The target is a phage-related protein from the Pseudomonas syringae group.

Target sequence: MSPYKISGTTVVSFSGGRTSAYMLRQVLDANDDLDDLIVTFANTGKEHPATLDFVNECARRWQVLIVWLEYRDDDLGFAIVTYETASRDGEPFEALIRKRSYLPNTVTVLHH

Starting antibody Fv, numbered sequentially along its heavy (H:) and light (L:) chains: VH: QVQLQQSGADLVRPGASVKLSCTASGFKKKRFDLHWVKQRPEQGLEWIGRIQPGDGETKYAPKFQDKATLTADTSSNTAYLQLSSLTSEDTAVYYCGRGGRKPSWGQGTTLTVSS VL: DIVMTQSQKLMSTSVGDRVSITCKASQILMFFLAWYQQKPGQSPKPLIYLLIYRNTGVPDRFTGSGSGTDFTLTINNVQSDDLADYFCLQQVNDPLTFGAGTKLELK

Predicted complex (target, then binder):
């Protein structure tokens, strides 16, 4: 069985890099029902502009929903943003350094 | 596009067991979580647990751990909720549901436990 | 267990109004929150998933918002078809838990 087959609600963290894009493509190819797939992109605000463009193009070309996340330094913890509203000034990166990661026990997260 | 058809209403006596069914259609493979939920008018919606039909993996809410058993038969695309040692507190509507971004719910099965 | 609190059990409104239904979680949820609508004798109908995304067929007058522990379902331009029970669901931790619901009715 492909290591990229998913079972149940699955989160794929997509960094916008070539390696994570390959992994995402493999997940998309290995699964014929993607309703359980949640793809996230954690924008630091310090990404090269081409990375943001690439993530957006992957979403369009592959017809996959990518949830754009930016960390916040308060009780909120995060914001959902869009390609157009994503920070390019680094503020989310500073907030992320100050916060611990939290992983729900109800989802599977795929990393590579 | 996933459709979930549940078994019909049932009337059972206290102390008995019952097995409710949920048959899935509209997809070719069994790679999804199927959830079961209990609804009573005054108690709201309560999550019973989930099953992954492909490998039979289950998770249960603690309060249903000794009440409910989830199973699945992949050859018939059918999942089952077995409730044991029935009491009047088990009188409820039971739903099965597929999770994910496009959740689907069955129509519900009304279970009545009456002496 | 994560407790989901909908402090308003009943809200009265008029057609055309804007209504906000709130839901408070006992722990931080991030974006793993959903909203459901239920009418008498029917299965729950999914409205919002992952905090803000409308399910298929849900009109854009329904919007989800919030973060952390405080979440809101807003219904703009309320219509008679929107009169129902509304409840939130957290999907962060087992057991999954629902709010007790808010019934929306006409004045």
């Amino acid at each position: 069985m492909s290591p990229y087959k998913i079972s149940g609600t699955t989160v794929v963290s997509f960094s916008g890099g070539r390696t994570s894009a390959y992994m995402l493509r493999q997940v998309l190819d290995a699964n014929d029902d993607l309703d359980d797939l949640i793809v996230t992109f954690a924008n630091t605000g310090k990404e090269h502009p081409a990375t943001l463009d690439f993530v957006n193009e992957c979403a369009r070309r592959w017809q996959v929903l990518i949830v754009w996340l930016e960390y916040r330094d308060d009780d909120l913890g995060f914001a959902i943003v869009t390609y157009e509203t994503a920070s390019r000034d680094g503020e989310p990166f500073e907030a992320l350094i100050r916060k611990r990661s939290y992983l729900p026990n109800t989802v599977t997260v795929l990393h590579h | 596009q996933v459709q979930l058809q549940q078994s019909g209403a049932d009337l059972v006596r206290p102390g008995a067991s019952v097995k409710l069914s949920c048959t899935a259609s509209g997809f070719k493979k069994k790679r999804f979580d199927l959830h079961w939920v209990k609804q009573r008018p005054e108690q709201g919606l309560e999550w019973i647990g989930r099953i992954q039909p492909g490998d039979g993996e289950t998770k249960y809410a603690p309060k249903f751990q000794d009440k409910a058993t989830l199973t699945a038969d992949t050859s018939s695309n059918t999942a089952y909720l077995q409730l044991s040692s029935l009491t009047s507190e088990d009188t409820a509507v039971y739903y099965c549901g597929r999770g994910g971004r496009k959740p689907s719910w069955g129509q519900g099965t009304t279970l009545t436990v009456s002496s | 267990d994560i407790v989901m609190t909908q402090s308003q059990k009943l809200m009265s409104t008029s057609v055309g109004d804007r209504v906000s239904i709130t839901c408070k979680a006992s722990q931080i949820l991030m974006f793993f929150l959903a909203w459901y609508q239920q009418k008498p004798g029917q299965s729950p109908k999914p409205l919002i998933y992952l905090l803000i995304y409308r399910n298929t067929g849900v009109p854009d007058r329904f919007t989800g918002s919030g973060s952390g522990t405080d979440f809101t379902l807003t219904i703009n331009n309320v219509q008679s078809d929107d009169l129902a029970d509304y409840f939130c669901l957290q999907q962060v931790n087992d057991p999954l838990t629902f709010g007790a619901g808010t019934k929306l009715e006409l004045k």

Every structure and binding outcome here is a computed prediction, not a measurement.

## Variant 1: L:Val92Asn

L:Val92, in CDR-L3, rests against target Pro104 and hydrogen-bonds through its backbone to Asn105 and Thr106 (unprefixed residues are the target's). Introduce L:Val92Asn and what you get is a predicted improvement in binding.

Asparagine keeps these contacts, and L:Met30 now also reaches Pro104. The backbone bonds need no particular side chain, so the gain may come from a subtle settling of neighboring loops. This variant becomes the incumbent, the design to beat.

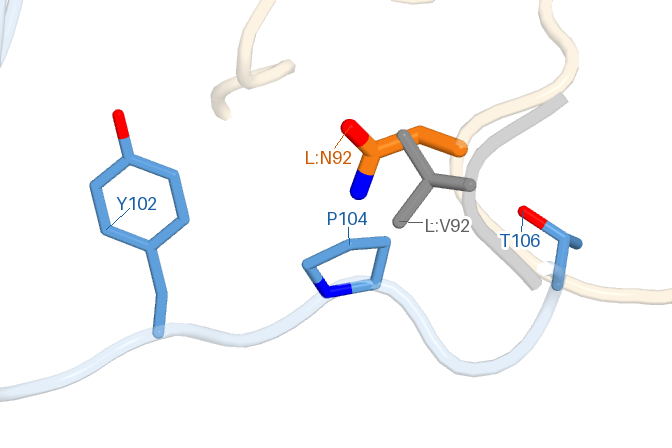
L:Val92Asn near Tyr102, Pro104 and Thr106, with the old side chain gray, the new one orange and target residues blue. The close-ups each come from a single predicted structure, whose polar contacts are dashed; the text counts only contacts that most of the models share.

## Variant 2: H:Lys102Val

H:Lys102, in CDR-H3, lies against Asp35. Under H:Lys102Val, predicted affinity for the target goes down.

The variant has no dependable pose from which to read contacts. Asp35 sits in an acidic loop, between Asp33 and Asp36, which probably suits a flexible, positive side chain better than a short, nonpolar one.

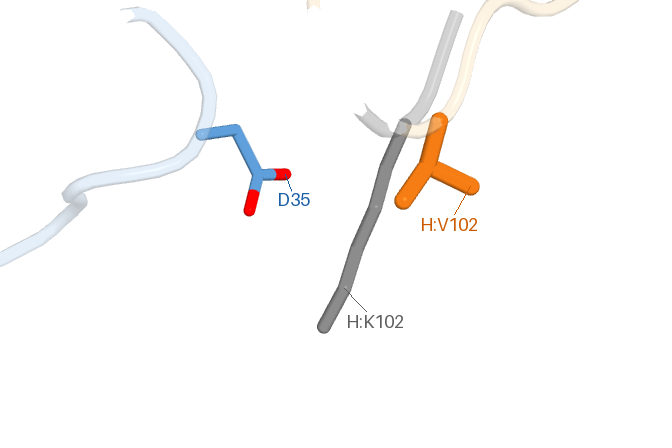
H:Lys102Val beside Asp35.

## Variant 3: L:Tyr53Ile

L:Tyr53, in CDR-L2, covers Leu65 and Val67. L:Tyr53Ile: a much worse binder, by prediction.

The model cannot place this variant reliably. Isoleucine is hydrophobic too, but likely lacks the reach and flat face that let a ring span both residues.

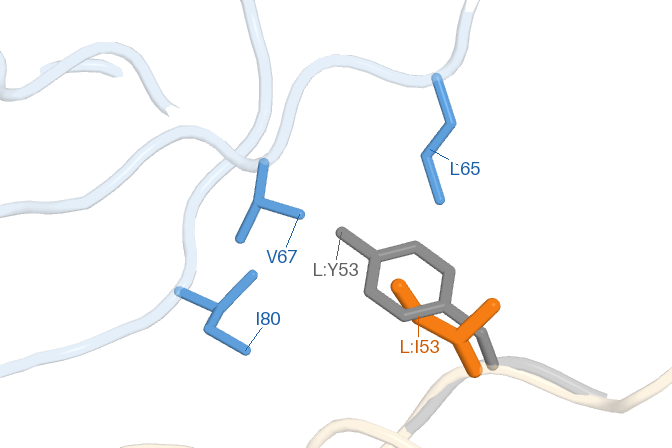
L:Tyr53Ile, overlaid on the earlier pose, near Leu65, Val67 and Ile80.

## Variant 4: H:Phe27Gln, L:Met30Tyr, L:Phe31Asn, L:Phe32Ile

H:Phe27 has no consistent target contact. In CDR-L1, L:Met30 touches Phe78 and Pro104; L:Phe31 sits among Ile38, Thr40, Leu69, Phe78 and Ile80; and L:Phe32 meets Ile38, Pro104 and Val107. With these four edits, the binder is predicted to bind far less tightly.

No trustworthy pose emerges. Removing two rings from a largely hydrophobic surface is a plausible cause, though the edits cannot be judged separately.

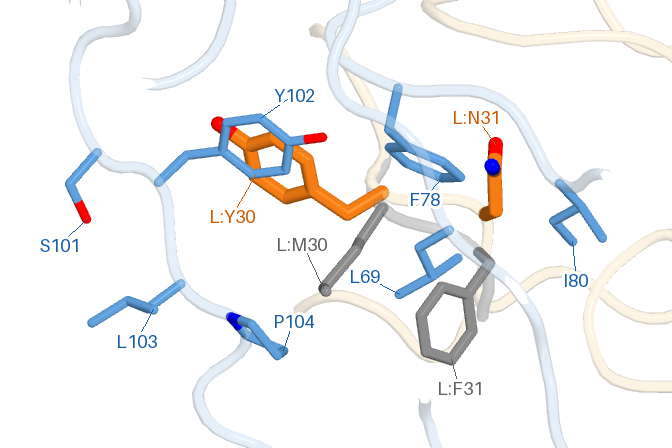
L:Phe31Asn and L:Met30Tyr, overlaid on the earlier pose, near Leu69, Phe78, Ile80 and Pro104.

## Variant 5: L:Phe32Pro

Here only L:Phe32 changes, the ring linking strand residue Ile38 to loop residues Pro104 and Val107. The likely effect of L:Phe32Pro is that predicted binding gets much weaker.

Its placement is uncertain. Proline offers far less hydrophobic surface and constrains the backbone, so it may both vacate the contact and distort CDR-L1.

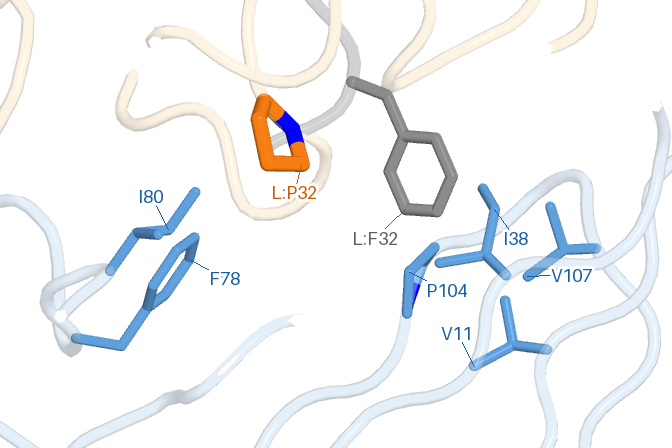
L:Phe32Pro near Val11, Ile38, Pro104 and Val107.

## Variant 6: L:Leu96Glu

L:Leu96, in CDR-L3, only grazes Thr106. Introduce L:Leu96Glu and the computed result is a decline in binding.

With no reliable pose and so little contact to lose, the cause is unclear. This position usually lies where the two antibody chains meet, and a partly buried charge could be costly.

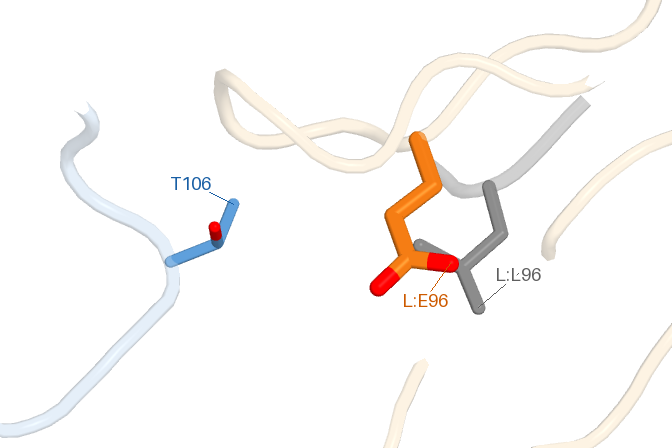
L:Leu96Glu beside Thr106.

## Variant 7: L:Leu29Lys, L:Asn92Met

L:Leu29 brushes Phe78, while L:Asn92 rests on Pro104 and makes backbone bonds to Asn105 and Thr106. Under this pair of edits, modelled affinity goes down sharply.

The complex is too uncertain to inspect. Methionine could in principle keep the backbone bonds, and lysine may disturb a leucine site that supports CDR-L1, but either edit could be responsible.

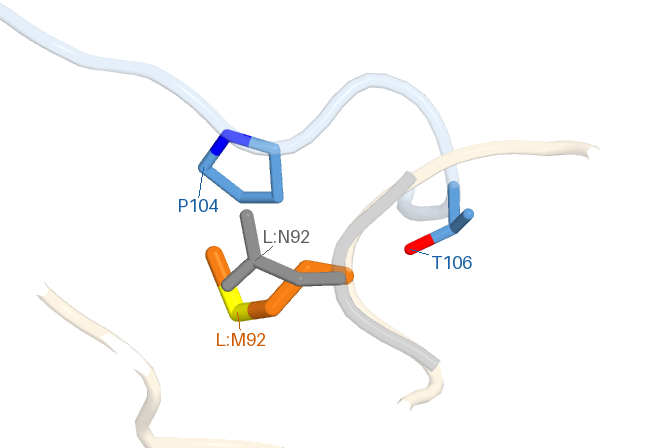
L:Asn92Met, overlaid on the earlier pose, near Pro104 and Thr106.

## Variant 8: H:Lys29Tyr, H:Lys102Phe, L:Tyr49Leu, L:Asn93Arg

H:Lys29 skims Asp33, H:Lys102 lies against Asp35, framework residue L:Tyr49 contacts Leu65, and L:Asn93 contacts Asn105. These four edits together: a far worse predicted binder.

No convincing pose is found. Losing two positive charges beside the acidic loop may contribute, as may the smaller side chain at Leu65 or the bulkier one at Asn105.

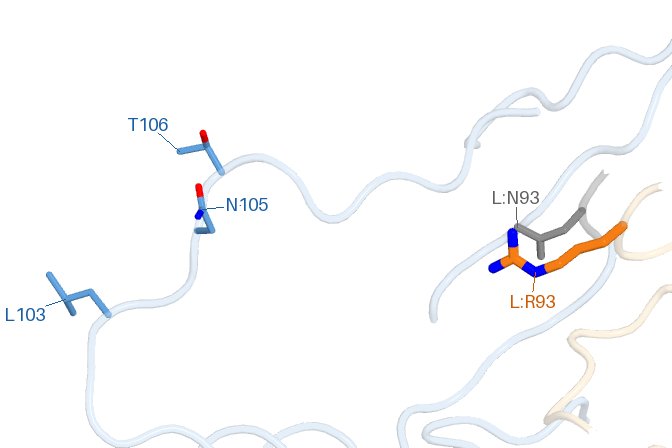
L:Asn93Arg near Leu103, Asn105 and Thr106.

## Variant 9: H:Arg101Leu, L:Ile28Met, L:Leu51Arg, L:Asn93Ser

H:Arg101 shares a backbone hydrogen bond with Asp35. L:Ile28 touches Asp75 and Tyr102, L:Leu51 touches Ile80, and L:Asn93 touches Asn105. With these edits, the binder appears in the model to bind much less tightly.

New contacts cannot be assigned. The set removes a positive charge from the acidic loop's vicinity and adds one beside hydrophobic Ile80, two plausible mismatches that are not tested separately.

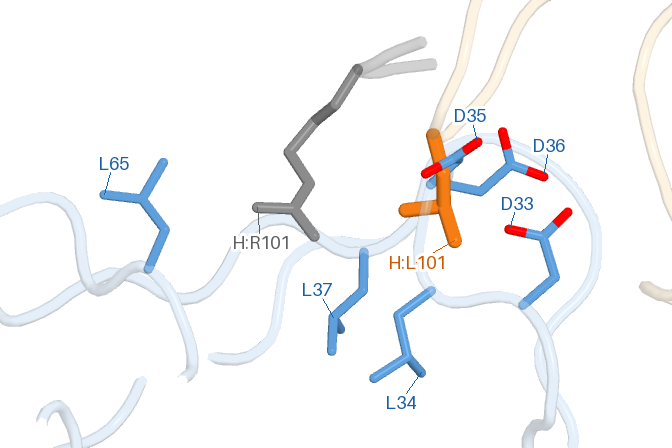
H:Arg101Leu, overlaid on the earlier pose, near Asp33, Leu34, Asp35, Asp36 and Leu37.

## Variant 10: H:Lys102His, L:Ile28Lys, L:Leu50Tyr, L:Asn92Tyr

H:Lys102 contacts Asp35, L:Ile28 contacts Asp75 and Tyr102, L:Leu50 contacts Ile38, and L:Asn92 holds the Pro104–Thr106 stretch. The likely effect of these edits is that predicted binding gets neither stronger nor weaker.

H:His102 hydrogen-bonds to Asp35, and L:Lys28 bonds to the backbone of Asp75 but leaves Tyr102. Both tyrosines keep their predecessors' contacts. L:Asn93 gains a bond to the Asn105 backbone, while L:Met30 loses Pro104. Polar gains may offset lost packing, and the incumbent stays.

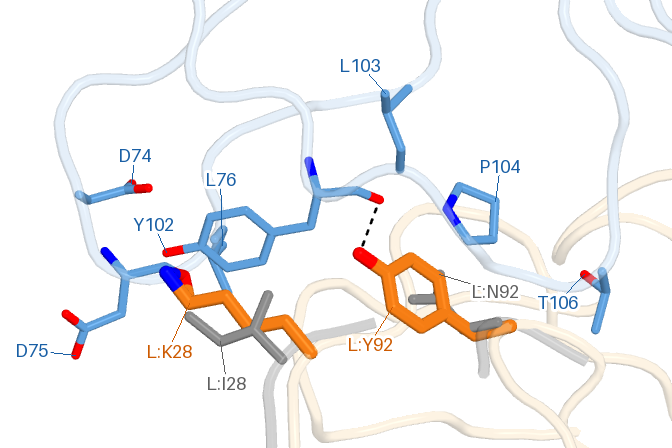
L:Asn92Tyr and L:Ile28Lys near Asp75, Tyr102, Pro104 and Thr106.

## Variant 11: H:Arg31Asn, L:Phe31Gly, L:Ile52Leu, L:Leu96Val

H:Arg31 lies along Ile6 and Ser7, L:Phe31 occupies the hydrophobic patch around Leu69, L:Ile52 meets Ile80, and L:Leu96 grazes Thr106. Introduce these four edits and what you get is a steep predicted decline in binding.

The pose is unresolved. Glycine removes an entire well-packed ring, making it the leading suspect, although the other edits may share the blame.

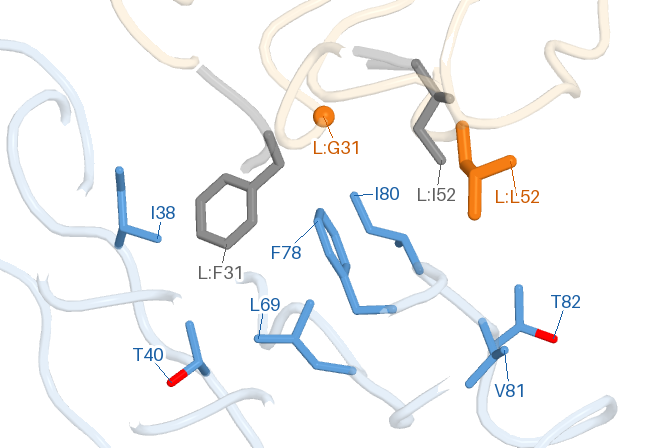
L:Phe31Gly and L:Ile52Leu near Ile38, Thr40, Leu69, Phe78 and Ile80.

## Variant 12: H:Phe32Gln, H:Arg101Lys

H:Phe32, in CDR-H1, makes marginal contact with Gly8 and Asp36, and H:Arg101 pairs backbones with Asp35. Under these two edits, computed affinity goes up.

H:Lys101 keeps that bond, packs against Asp35 and hydrogen-bonds to the backbones of Leu34 and Leu37. H:Gln32 sits lightly by Asp33, Asp35 and Asp36. H:Lys102 trades its packing on Asp35 for a backbone bond, H:Arg98 loses a salt bridge to Asp36, and L:Met30 leaves Phe78.

Lysine's compact charged tip may fit among backbone carbonyls, and glutamine likely suits acidic surroundings better than phenylalanine. The pair enters the incumbent together.

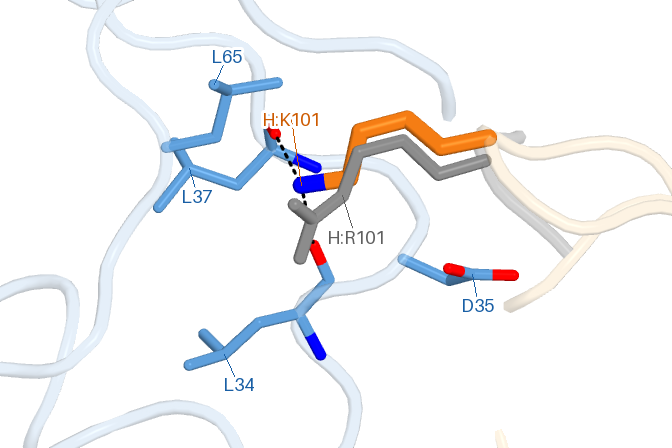
H:Arg101Lys near Leu34, Asp35, Leu37 and Leu65.

## Variant 13: H:Lys102Glu

H:Lys102 now bonds to Asp35 through its backbone. H:Lys102Glu: a much worse binder in the prediction.

No pose is credible, but repulsion from the aspartates is a natural explanation. It fits the milder loss with neutral valine and the tolerance, alongside other edits, of hydrogen-bonding histidine.

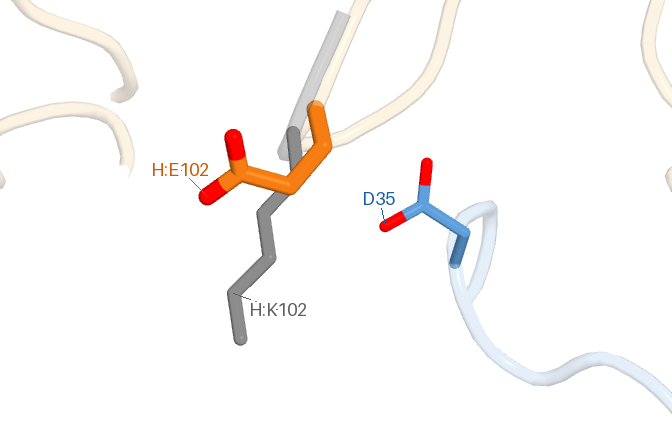
H:Lys102Glu beside Asp35.

## Variant 14: H:Gln52Leu

H:Gln52, in CDR-H2, hydrogen-bonds to Ser7. With H:Gln52Leu, the binder is expected to bind the target more tightly.

Leucine gives up the bond and only brushes Ser7 and Gly8, while L:Met30 regains Phe78. These contacts do not clearly explain the gain, though an exposed hydrogen bond is often worth little because water competes for it. The edit joins the incumbent.

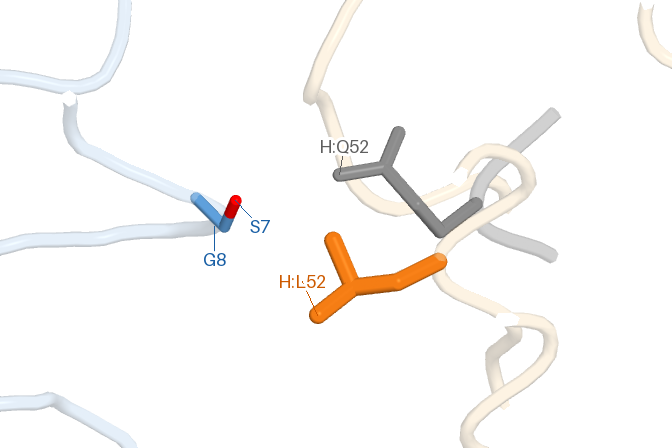
H:Gln52Leu near Ser7 and Gly8.

## Variant 15: L:Asn92Arg, L:Asp94Ala

L:Asn92 holds Pro104, Asn105 and Thr106, and L:Asp94 bonds through its backbone to Asn105. The likely effect of these edits is that modelled binding gets weaker.

The backbone bonds survive, and L:Arg92 adds packing and a hydrogen bond at Tyr102. L:Met30 also reaches Tyr102, L:Ser67 meets Leu76, and H:Arg98 forms a salt bridge with Asp33. However, L:Phe32 loses Ile38 and Val107, which suggests that the added contacts cannot repay the loss of central hydrophobic packing.

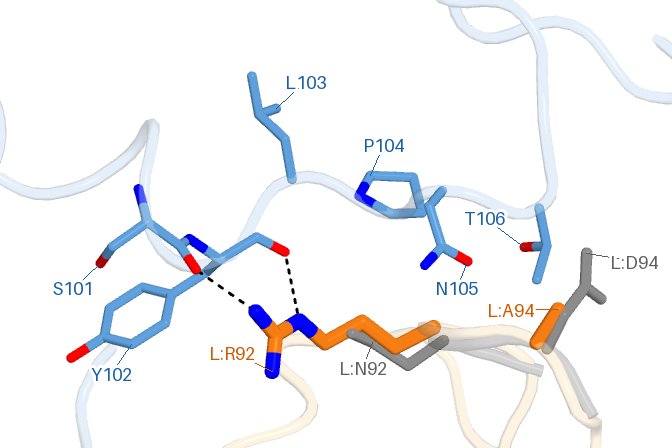
L:Asn92Arg and L:Asp94Ala near Tyr102, Pro104, Asn105 and Thr106.

## Variant 16: H:Gly100Ile, L:Leu51Val, L:Ile52Val, L:Asp94Tyr

H:Gly100 barely reaches Asp35 and Asp36, L:Leu51 and L:Ile52 both rest on Ile80, and L:Asp94 has its backbone bond to Asn105. Introduce these edits and the prediction is an improvement in binding.

L:Tyr94 keeps the bond and adds packing against Asn105 and Thr106. Both valines retain Ile80, and H:Ile100 skims Thr9, Asp35 and Ile38. Elsewhere, H:Lys101 gains Ile38 but loses its backbone pairing with Asp35, L:Phe32 gains Thr9, and L:Tyr49 contacts Leu65. Broader packing probably helps, though no single edit can be credited. All four pass into the incumbent.

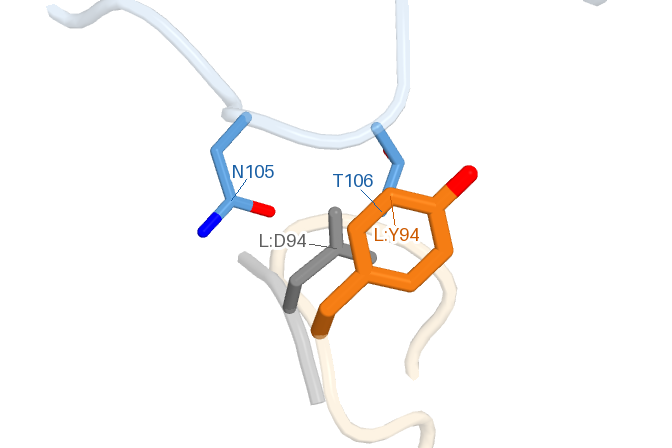
L:Asp94Tyr beside Asn105 and Thr106.

## Variant 17: L:Tyr94His

L:Tyr94 lies against Asn105 and Thr106, with a backbone bond to the former. Under L:Tyr94His, predicted affinity holds about steady.

Histidine keeps the bond and the Thr106 contact but no longer packs against Asn105. L:Ile28 loses Asp75, and H:Arg31 approaches the like-charged Lys5. A smaller ring seems sufficient here, but with no clear gain the incumbent stays.

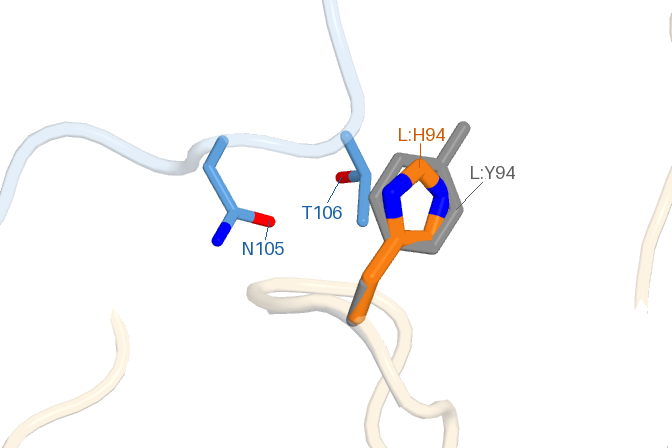
L:Tyr94His beside Asn105 and Thr106.

## What the predictions favor

The best design is variant 16, which carries H:Phe32Gln, H:Gln52Leu, H:Gly100Ile, H:Arg101Lys, L:Leu51Val, L:Ile52Val, L:Val92Asn and L:Asp94Tyr. It is predicted to bind far better than the start, with moderate confidence in its modelled interface.

Final sequence: VH: QVQLQQSGADLVRPGASVKLSCTASGFKKKRQDLHWVKQRPEQGLEWIGRILPGDGETKYAPKFQDKATLTADTSSNTAYLQLSSLTSEDTAVYYCGRGIKKPSWGQGTTLTVSS VL: DIVMTQSQKLMSTSVGDRVSITCKASQILMFFLAWYQQKPGQSPKPLIYLVVYRNTGVPDRFTGSGSGTDFTLTINNVQSDDLADYFCLQQNNYPLTFGAGTKLELK

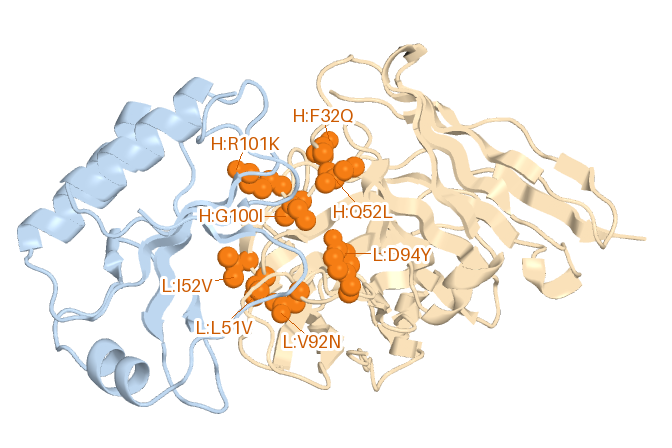
The final complex, with the target pale blue, the binder pale orange and side chains that differ from the start as orange spheres.

On the target's hydrophobic face, the predictions favor aromatic rings: L:Phe31 over Ile38, Thr40, Leu69 and Ile80; L:Phe32 between Ile38, Pro104 and Val107; and L:Tyr53 over Leu65 and Val67. Every variant that replaces one fares much worse, although L:Phe31 is only changed alongside other residues. Small aliphatic side chains at L:51 and L:52 suffice for Ile80.

At the acidic Asp33–Asp36 loop, they favor positive or hydrogen-bonding side chains. In the final model, H:Lys29 forms a salt bridge with Asp33, H:Gln32 bonds to Asp35 and Asp36, and H:Lys101 bonds to the backbones of Leu34 and Leu37, with H:Lys102 beside Asp35.

The Pro104–Thr106 stretch is held largely by backbone bonds from L:91, L:92 and L:94. Side chains have more freedom here, with asparagine favored at L:92 and either tyrosine or histidine acceptable at L:94.

The predictions argue against acidic or small nonpolar residues at H:102, glutamate at L:96, proline at L:32, and extra peripheral contacts that come at the expense of the light chain's aromatic packing.